Scientist: The target is the NUMOD4 domain-containing protein from Phocaeicola dorei: MAILSGSISKEIEIWKDIVGYEGLYQISNLGRVKSLKRYVPHFKGGLKVVPERIKTIFYQKDGRPRVELSKGNLNRKFLVYRLVAQAFIPNPNNYPCINHKDENPTNNSIENLEWCTHKYNMNYGTRTHRTAIAKYKPVGMYHPTLNVLMRVFDSIKETSSYFSVTESIVSKSLRSKSKTVKGYKLKFI

The starting binder is this nanobody, numbered sequentially: QVQLVESGGGLVQAGDSLRLSCAASGRTDSIIATAWFRQAPGKEREFVAAIIYPGGVTYYADSVRGRFTISKDNAKNTVNLRMNSLKSEDTAIYYCAAFDLDLVDEDKEYGPFHYWGQGTQVTVSS

Computed backbone of the complex, before any changes:
Amino acid sequence: MAILSGSISKEIEIWKDIVGYEGLYQISNLGRVKSLKRYVPHFKGGLKVVPERIKTIFYQKDGRPRVELSKGNLNRKFLVYRLVAQAFIPNPNNYPCINHKDENPTNNSIENLEWCTHKYNMNYGTRTHRTAIAKYKPVGMYHPTLNVLMRVFDSIKETSSYFSVTESIVSKSLRSKSKTVKGYKLKFI
Amino acid sequence: QVQLVESGGGLVQAGDSLRLSCAASGRTDSIIATAWFRQAPGKEREFVAAIIYPGGVTYYADSVRGRFTISKDNAKNTVNLRMNSLKSEDTAIYYCAAFDLDLVDEDKEYGPFHYWGQGTQVTVSS
């Protein structure tokens, strides 16, 4: 019997009811949410069929994917990866957080998600470094009169450690073109 | 194939409460919604409330919202209409109706309710 290796690159999408929204919404193992086909009163006294639809995923300022679900008069926003994990990933230890194994918050497949503690989630892989980099830019140290680039730091924090000064002092120098730190000019790169 | 029987009607005074029941019998496995309609003397039959079984979603006419509650009792296979704060304009024959998914025309986006009860009289005196 021949092995069909070409199908290995595609997963079969499996749908499960979202707890509390049975009959209304489902979540897939690939991180999609659908509103189920439903019937609503029609002005002629019967029911109108409203077809099922894939829900739009949106992002707020934190960059995390969300979906809005409606039941009765209530609209609630949910994190997509949390819905995926709750439906597909056992959580016998009742961990509070979800970690993305490849550190890509848009990859919400079950293979990429795991339940974890707050501490584990904050320290996973490059997460502490990536969180810092989202707030940091590389900093160049320049000769005060020749304007020659002498050294590059990965962040304000590294720069402040090198000069043994506070991050505030480095930040003020970067905002003010005329200020130096220990005699050197600093610029974001 | 499905029979619907309403009960609980009667004569009450304004401000009273009343509970109507719709009992379904026969081949009910494909019924996915039940609605109440009413017809007052000299008026067209009008929608009152509906419950859609998947998801438990309820709908109400504006004239009864906040006063009437529709619910399904799965153990008894009944759909109930609890009517509070009754008014004289609630006087009508109340009918339950059932929607059968097996009878839906797959080519249409709309379908009428398929089964109807005989109705139960509700009279609200002032």

Colleague: All structures and binding effects here are model predictions, so experiments might show something different.

Scientist: The first trial puts I32Y and A33T into the nanobody's CDR1. What do the old residues touch?

Colleague: The starting design has no reliable pose, so their partners are unknown. The pair is predicted to be harmful. The variant has no reliable pose either, leaving no contacts to explain why.

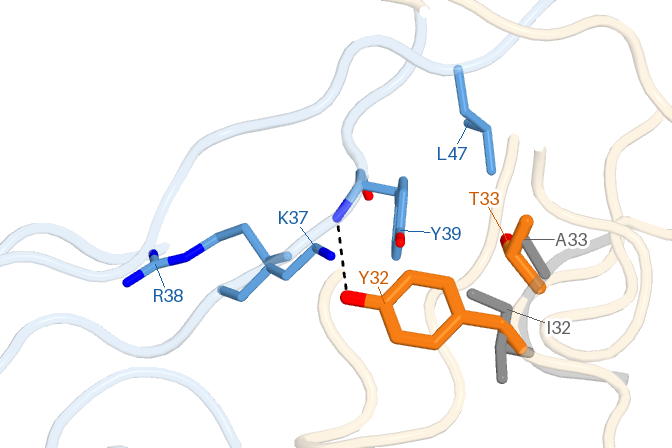
I32Y and A33T near target K37, R38, Y39 and L47, with old side chains gray, new ones orange and target residues blue. These views use one predicted model apiece and draw its polar contacts as dashes; the text counts only contacts that most of the models share.

Scientist: What about F99N alone, in CDR3?

Colleague: F99 also has no assignable partners yet. Computed binding goes down, and the pose remains uncertain. Losing a large hydrophobic ring may be the cause. The starting design stays as the template, our best so far.

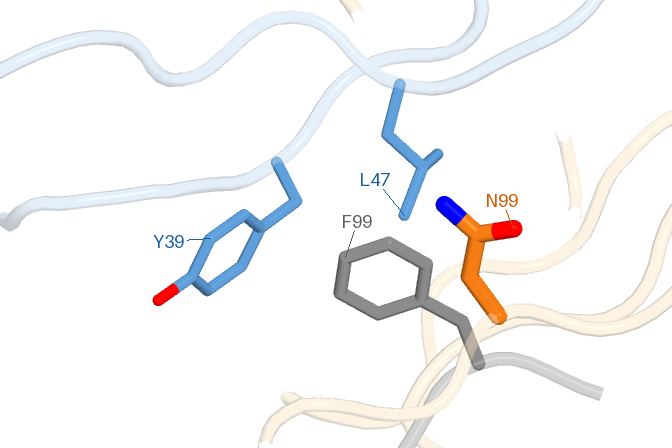
F99N with target Y39 and L47.

Scientist: And T58H in CDR2 with P112K in CDR3?

Colleague: Neither old residue can be placed against the target. Predicted affinity is higher, and both enter the template. A pose now emerges, in which K112 grazes target G46 and H58 makes no lasting contact. That hardly explains the gain, though replacing proline might let CDR3 adopt a more suitable shape.

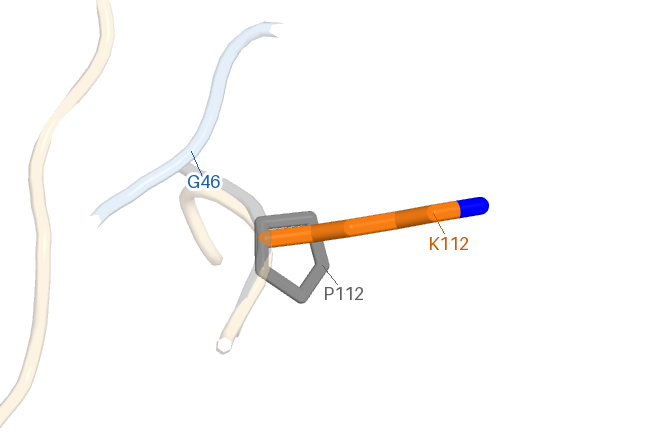
P112K with target G46.

Scientist: Next come Y59W in CDR2 and E109Q in CDR3.

Colleague: Y59 rests on target V40 and P41, while E109 shares a backbone hydrogen bond with target V49. Together the substitutions are predicted to boost binding, and both are kept. Q109 retains that bond, and W59 extends its reach to target G72. In the framework, Y60 gains a backbone hydrogen bond to target N73, which R65 now also touches. The broader tryptophan ring may bridge two patches, but its effect isn't isolated.

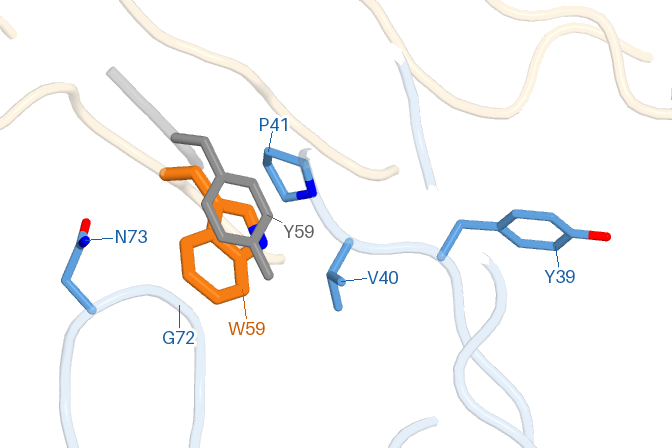
Y59W with target Y39, V40, P41, G72 and N73.

Scientist: How do Y53F and V57I fare, both in CDR2?

Colleague: Y53 has no consistent partner, whereas V57 nestles against target L24 and K71. Computed binding drops sharply, and the pose becomes unreliable, so the template stands. Isoleucine may crowd a snug site, or the tyrosine hydroxyl may support the loop.

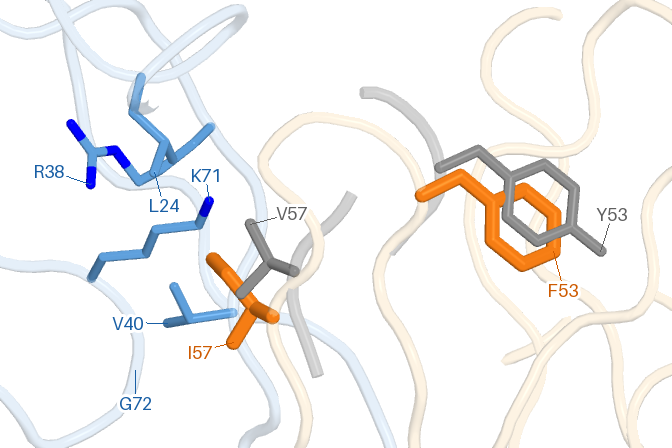
V57I and Y53F with target L24, R38, V40, K71 and G72.

Scientist: What does G111T do in CDR3?

Colleague: G111 hydrogen-bonds to target L47, backbone to backbone. This substitution is predicted to be helpful and joins the template. The bond survives, and neighbors shift: V104 meets target Y39, E106 hydrogen-bonds to it, and Y110 reaches target K48. Meanwhile, framework F47 leaves target P41, and Q109 and Y110 lose their hydrogen bonds to the backbones of target V49 and K44. Threonine favors extended conformations, so it may steady the loop alongside the target's strand.

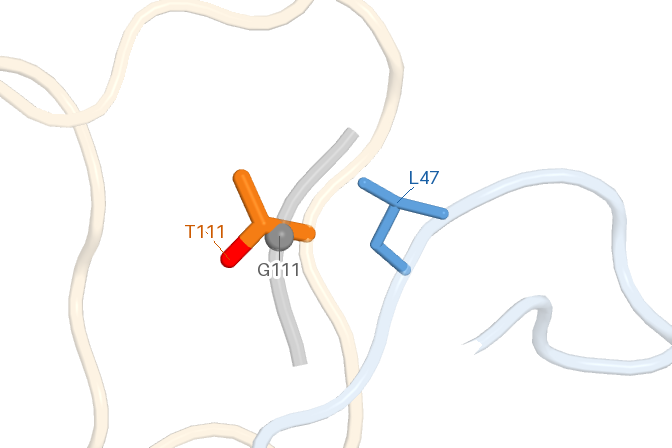
G111T with target L47.

Scientist: Suppose CDR3 takes F99N, V104E and F113K together.

Colleague: F99 lies against target Y39 and L47, V104 against Y39, and F113 along G45, G46 and L47. Predicted affinity is far lower, with no dependable pose, and we discard the variant. Three hydrophobic side chains become polar or charged, probably making them costly to bury, though their individual effects can't be separated.

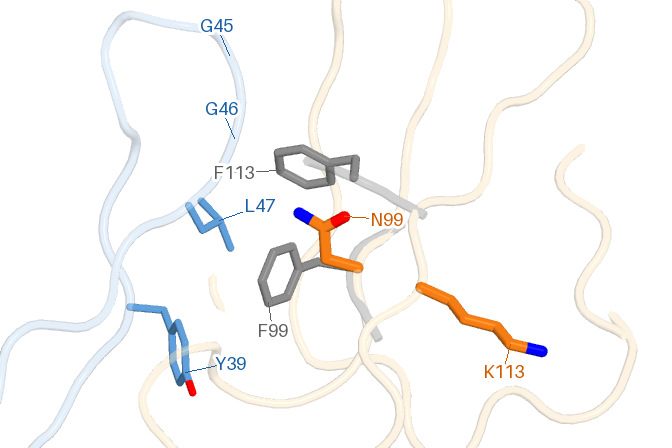
F113K and F99N laid onto the template's pose, with target Y39, G45, G46 and L47.

Scientist: What if W59Y restores the tyrosine, alongside T111N?

Colleague: W59 covers target V40, P41 and G72, and T111 holds the backbone bond to target L47. The pair is predicted to diminish binding, so W59 and T111 stay. N111 preserves the bond, but Y59 no longer reaches G72. Binder V57 also loses target K71, while Y60 and R65 lose target N73. This largely mirrors the gains seen when tryptophan arrives, suggesting that ring size matters, although asparagine could contribute.

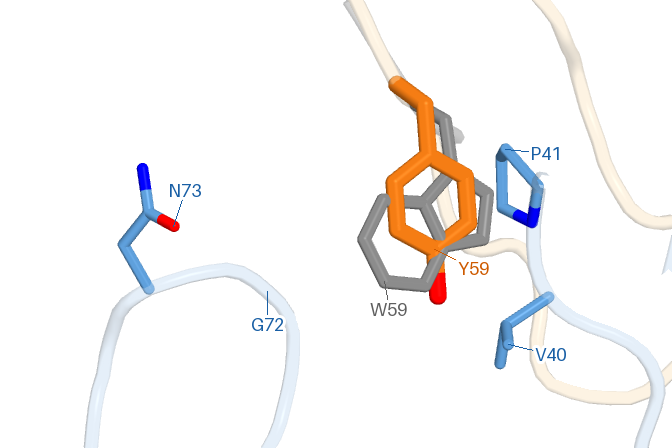
W59Y with target V40, P41, G72 and N73.

Scientist: Now take A33F in CDR1, with F99L and Y110Q in CDR3.

Colleague: A33 just brushes target L47, F99 contacts Y39 and L47, and Y110 spreads across H42, K44, G46 and K48. The combination is predicted to be very harmful and is dropped. No trustworthy pose remains. Added bulk at 33 or the loss of either aromatic ring could be responsible.

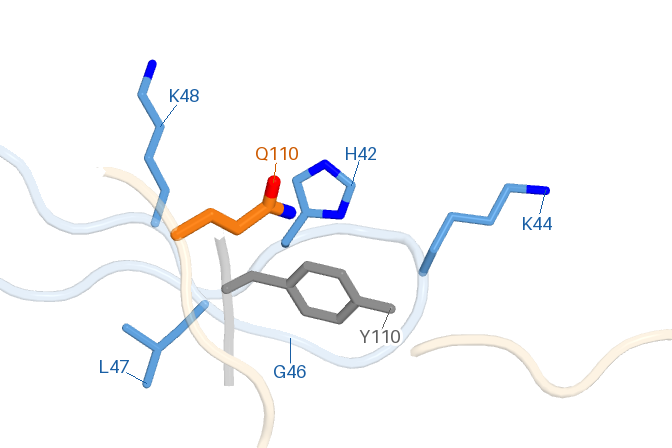
Y110Q with target H42, K44, G46, L47 and K48.

Scientist: And Y110Q paired with L101I, also in CDR3?

Colleague: Y110 has those same partners, and L101 leans on target Y39. Computed binding falls steeply, leaving the template unchanged. I101 still touches Y39, but Q110 keeps only target H42. Binder V104 loses Y39, while F47 regains target P41. Glutamine probably can't replace a broad ring lying across the target's turn, though isoleucine may also disturb the loop.

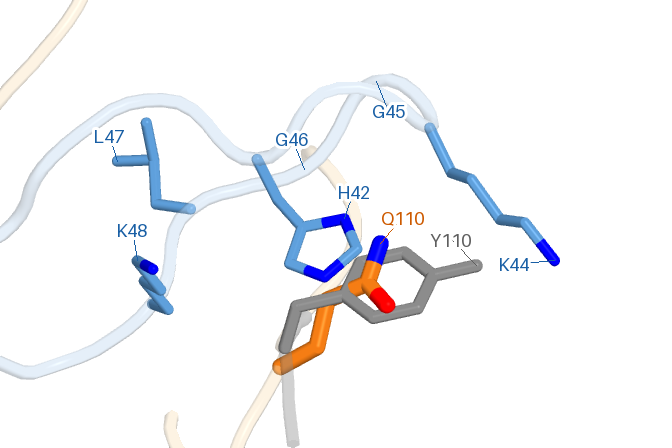
Y110Q with target H42, K44, G45, G46, L47 and K48.

Scientist: What happens with A33R in CDR1 and G56E in CDR2?

Colleague: A33 and G56 only skim target L47 and K71, respectively. Predicted affinity is much lower, and without a credible pose, neither is kept. Light contact needn't mean spare room: long, charged side chains may not fit where such small ones sit.

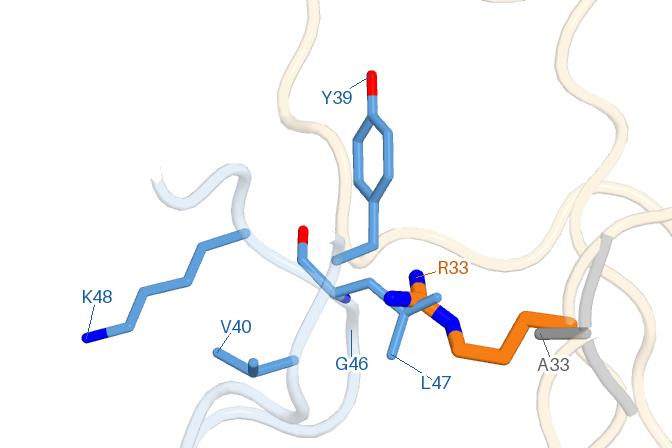
A33R laid onto the template's pose, with target Y39, V40, G46, L47 and K48.

Scientist: How about P54I and G56S in CDR2, with Q109E in CDR3?

Colleague: The existing contacts are all faint: P54 with target L24, G56 with K71, and Q109 with H42 and K48. Computed binding goes up, and all three carry forward. I54 settles against target G23, S56 still grazes K71, and the restored E109 both touches and hydrogen-bonds to target H42. Extra hydrophobic contact and a carboxylate partner for histidine could each help, but neither is isolated.

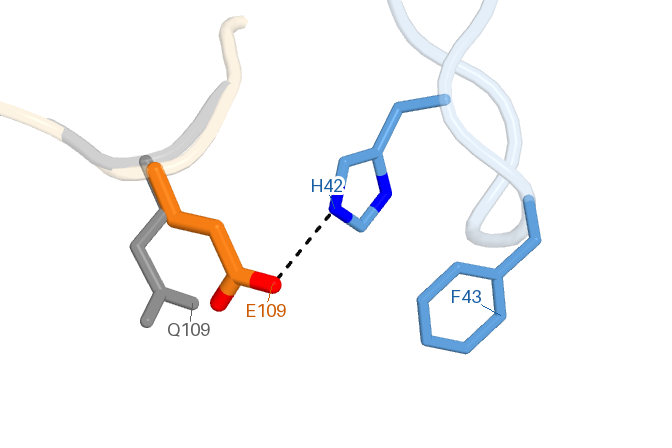
Q109E with target H42 and F43.

Scientist: Then what of G55D and S56L in CDR2?

Colleague: G55 lightly touches target E22, L24 and K71, and S56 brushes K71. These are predicted to diminish binding greatly, so the template holds. D55 presses against L24, L56 finds no steady partner, and binder Y60 loses its bond to target N73. The loop may need small residues here, and aspartate near E22 could add repulsion.

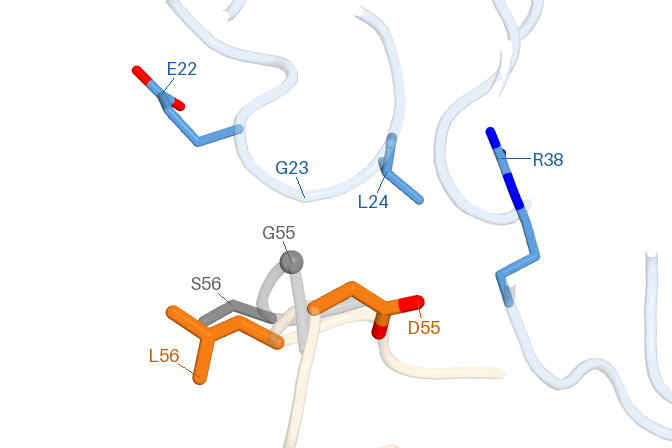
G55D and S56L with target E22, G23, L24 and R38.

Scientist: Consider F99N with Y110H in CDR3.

Colleague: F99 spans target Y39 and L47, and Y110 covers H42, K44, G46 and K48. Predicted affinity falls a long way, and both are set aside. N99 keeps only L47, and H110 only H42 and K44. Binder I32 and A33 move against L47 and F47 against target P41, but I52 loses L47 and V104 loses Y39. The smaller, polar replacements seem to leave gaps that this rearrangement can't make up for.

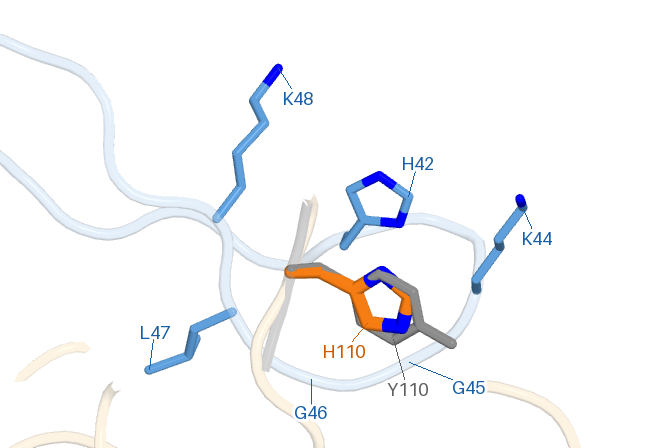
Y110H with target H42, K44, G45, G46, L47 and K48.

Scientist: And G55L by itself?

Colleague: G55 has those fleeting contacts with target E22, L24 and K71. The substitution is predicted to be strongly harmful and isn't kept. L55 lies against target G23 and L24, but binder I52 loses target L47. Since aspartate also appears in a poorer variant, charge alone is an unlikely explanation. Glycine's small size or backbone freedom may be what this loop needs.

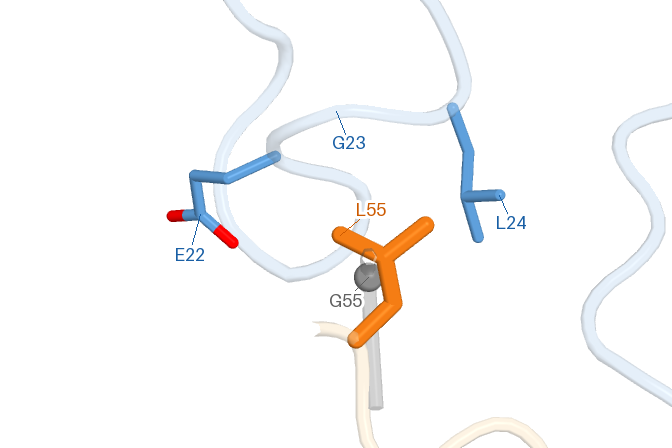
G55L with target E22, G23 and L24.

Scientist: Which design comes out best overall?

Colleague: The one carrying P54I, G56S, T58H, Y59W, G111T and P112K, with E109 restored. Its predicted binding is far better than the start's, and its modelled interface is confident: QVQLVESGGGLVQAGDSLRLSCAASGRTDSIIATAWFRQAPGKEREFVAAIIYIGSVHWYADSVRGRFTISKDNAKNTVNLRMNSLKSEDTAIYYCAAFDLDLVDEDKEYTKFHYWGQGTQVTVSS

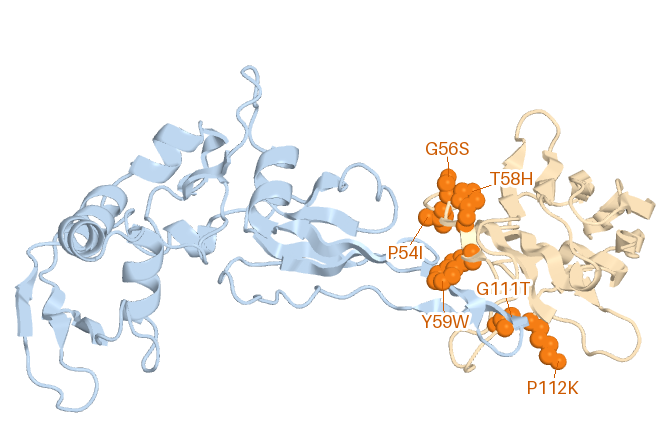
The final complex, with the target pale blue, the binder pale orange and side chains that differ from the start as orange spheres.

Scientist: So what does this target want from a binder?

Colleague: The predictions favor hydrophobic cover for target Y39, from binder I32, F99, L101 and V104, and for target L47, from I52, F99 and F113. They favor a broad aromatic ring at binder 110, across target H42 to K48, and threonine at 111, whose backbone pairs with L47. Glutamates suit the polar partners: binder E106 forms a salt bridge with target K37 and a hydrogen bond with Y39, while E109 bonds to H42.

In CDR2, the favored arrangement has I54 against target G23, V57 against L24 and K71, and W59 bridging V40 and P41 to G72 and N73. Framework Y60 and R65 also engage N73.

The predictions argue against replacing glycine at binder 55 or phenylalanine at 99. With less certainty, because those substitutions come in combinations, they also discourage bulk at 33 and 56, smaller polar residues at 110, and charges at 104 and 113.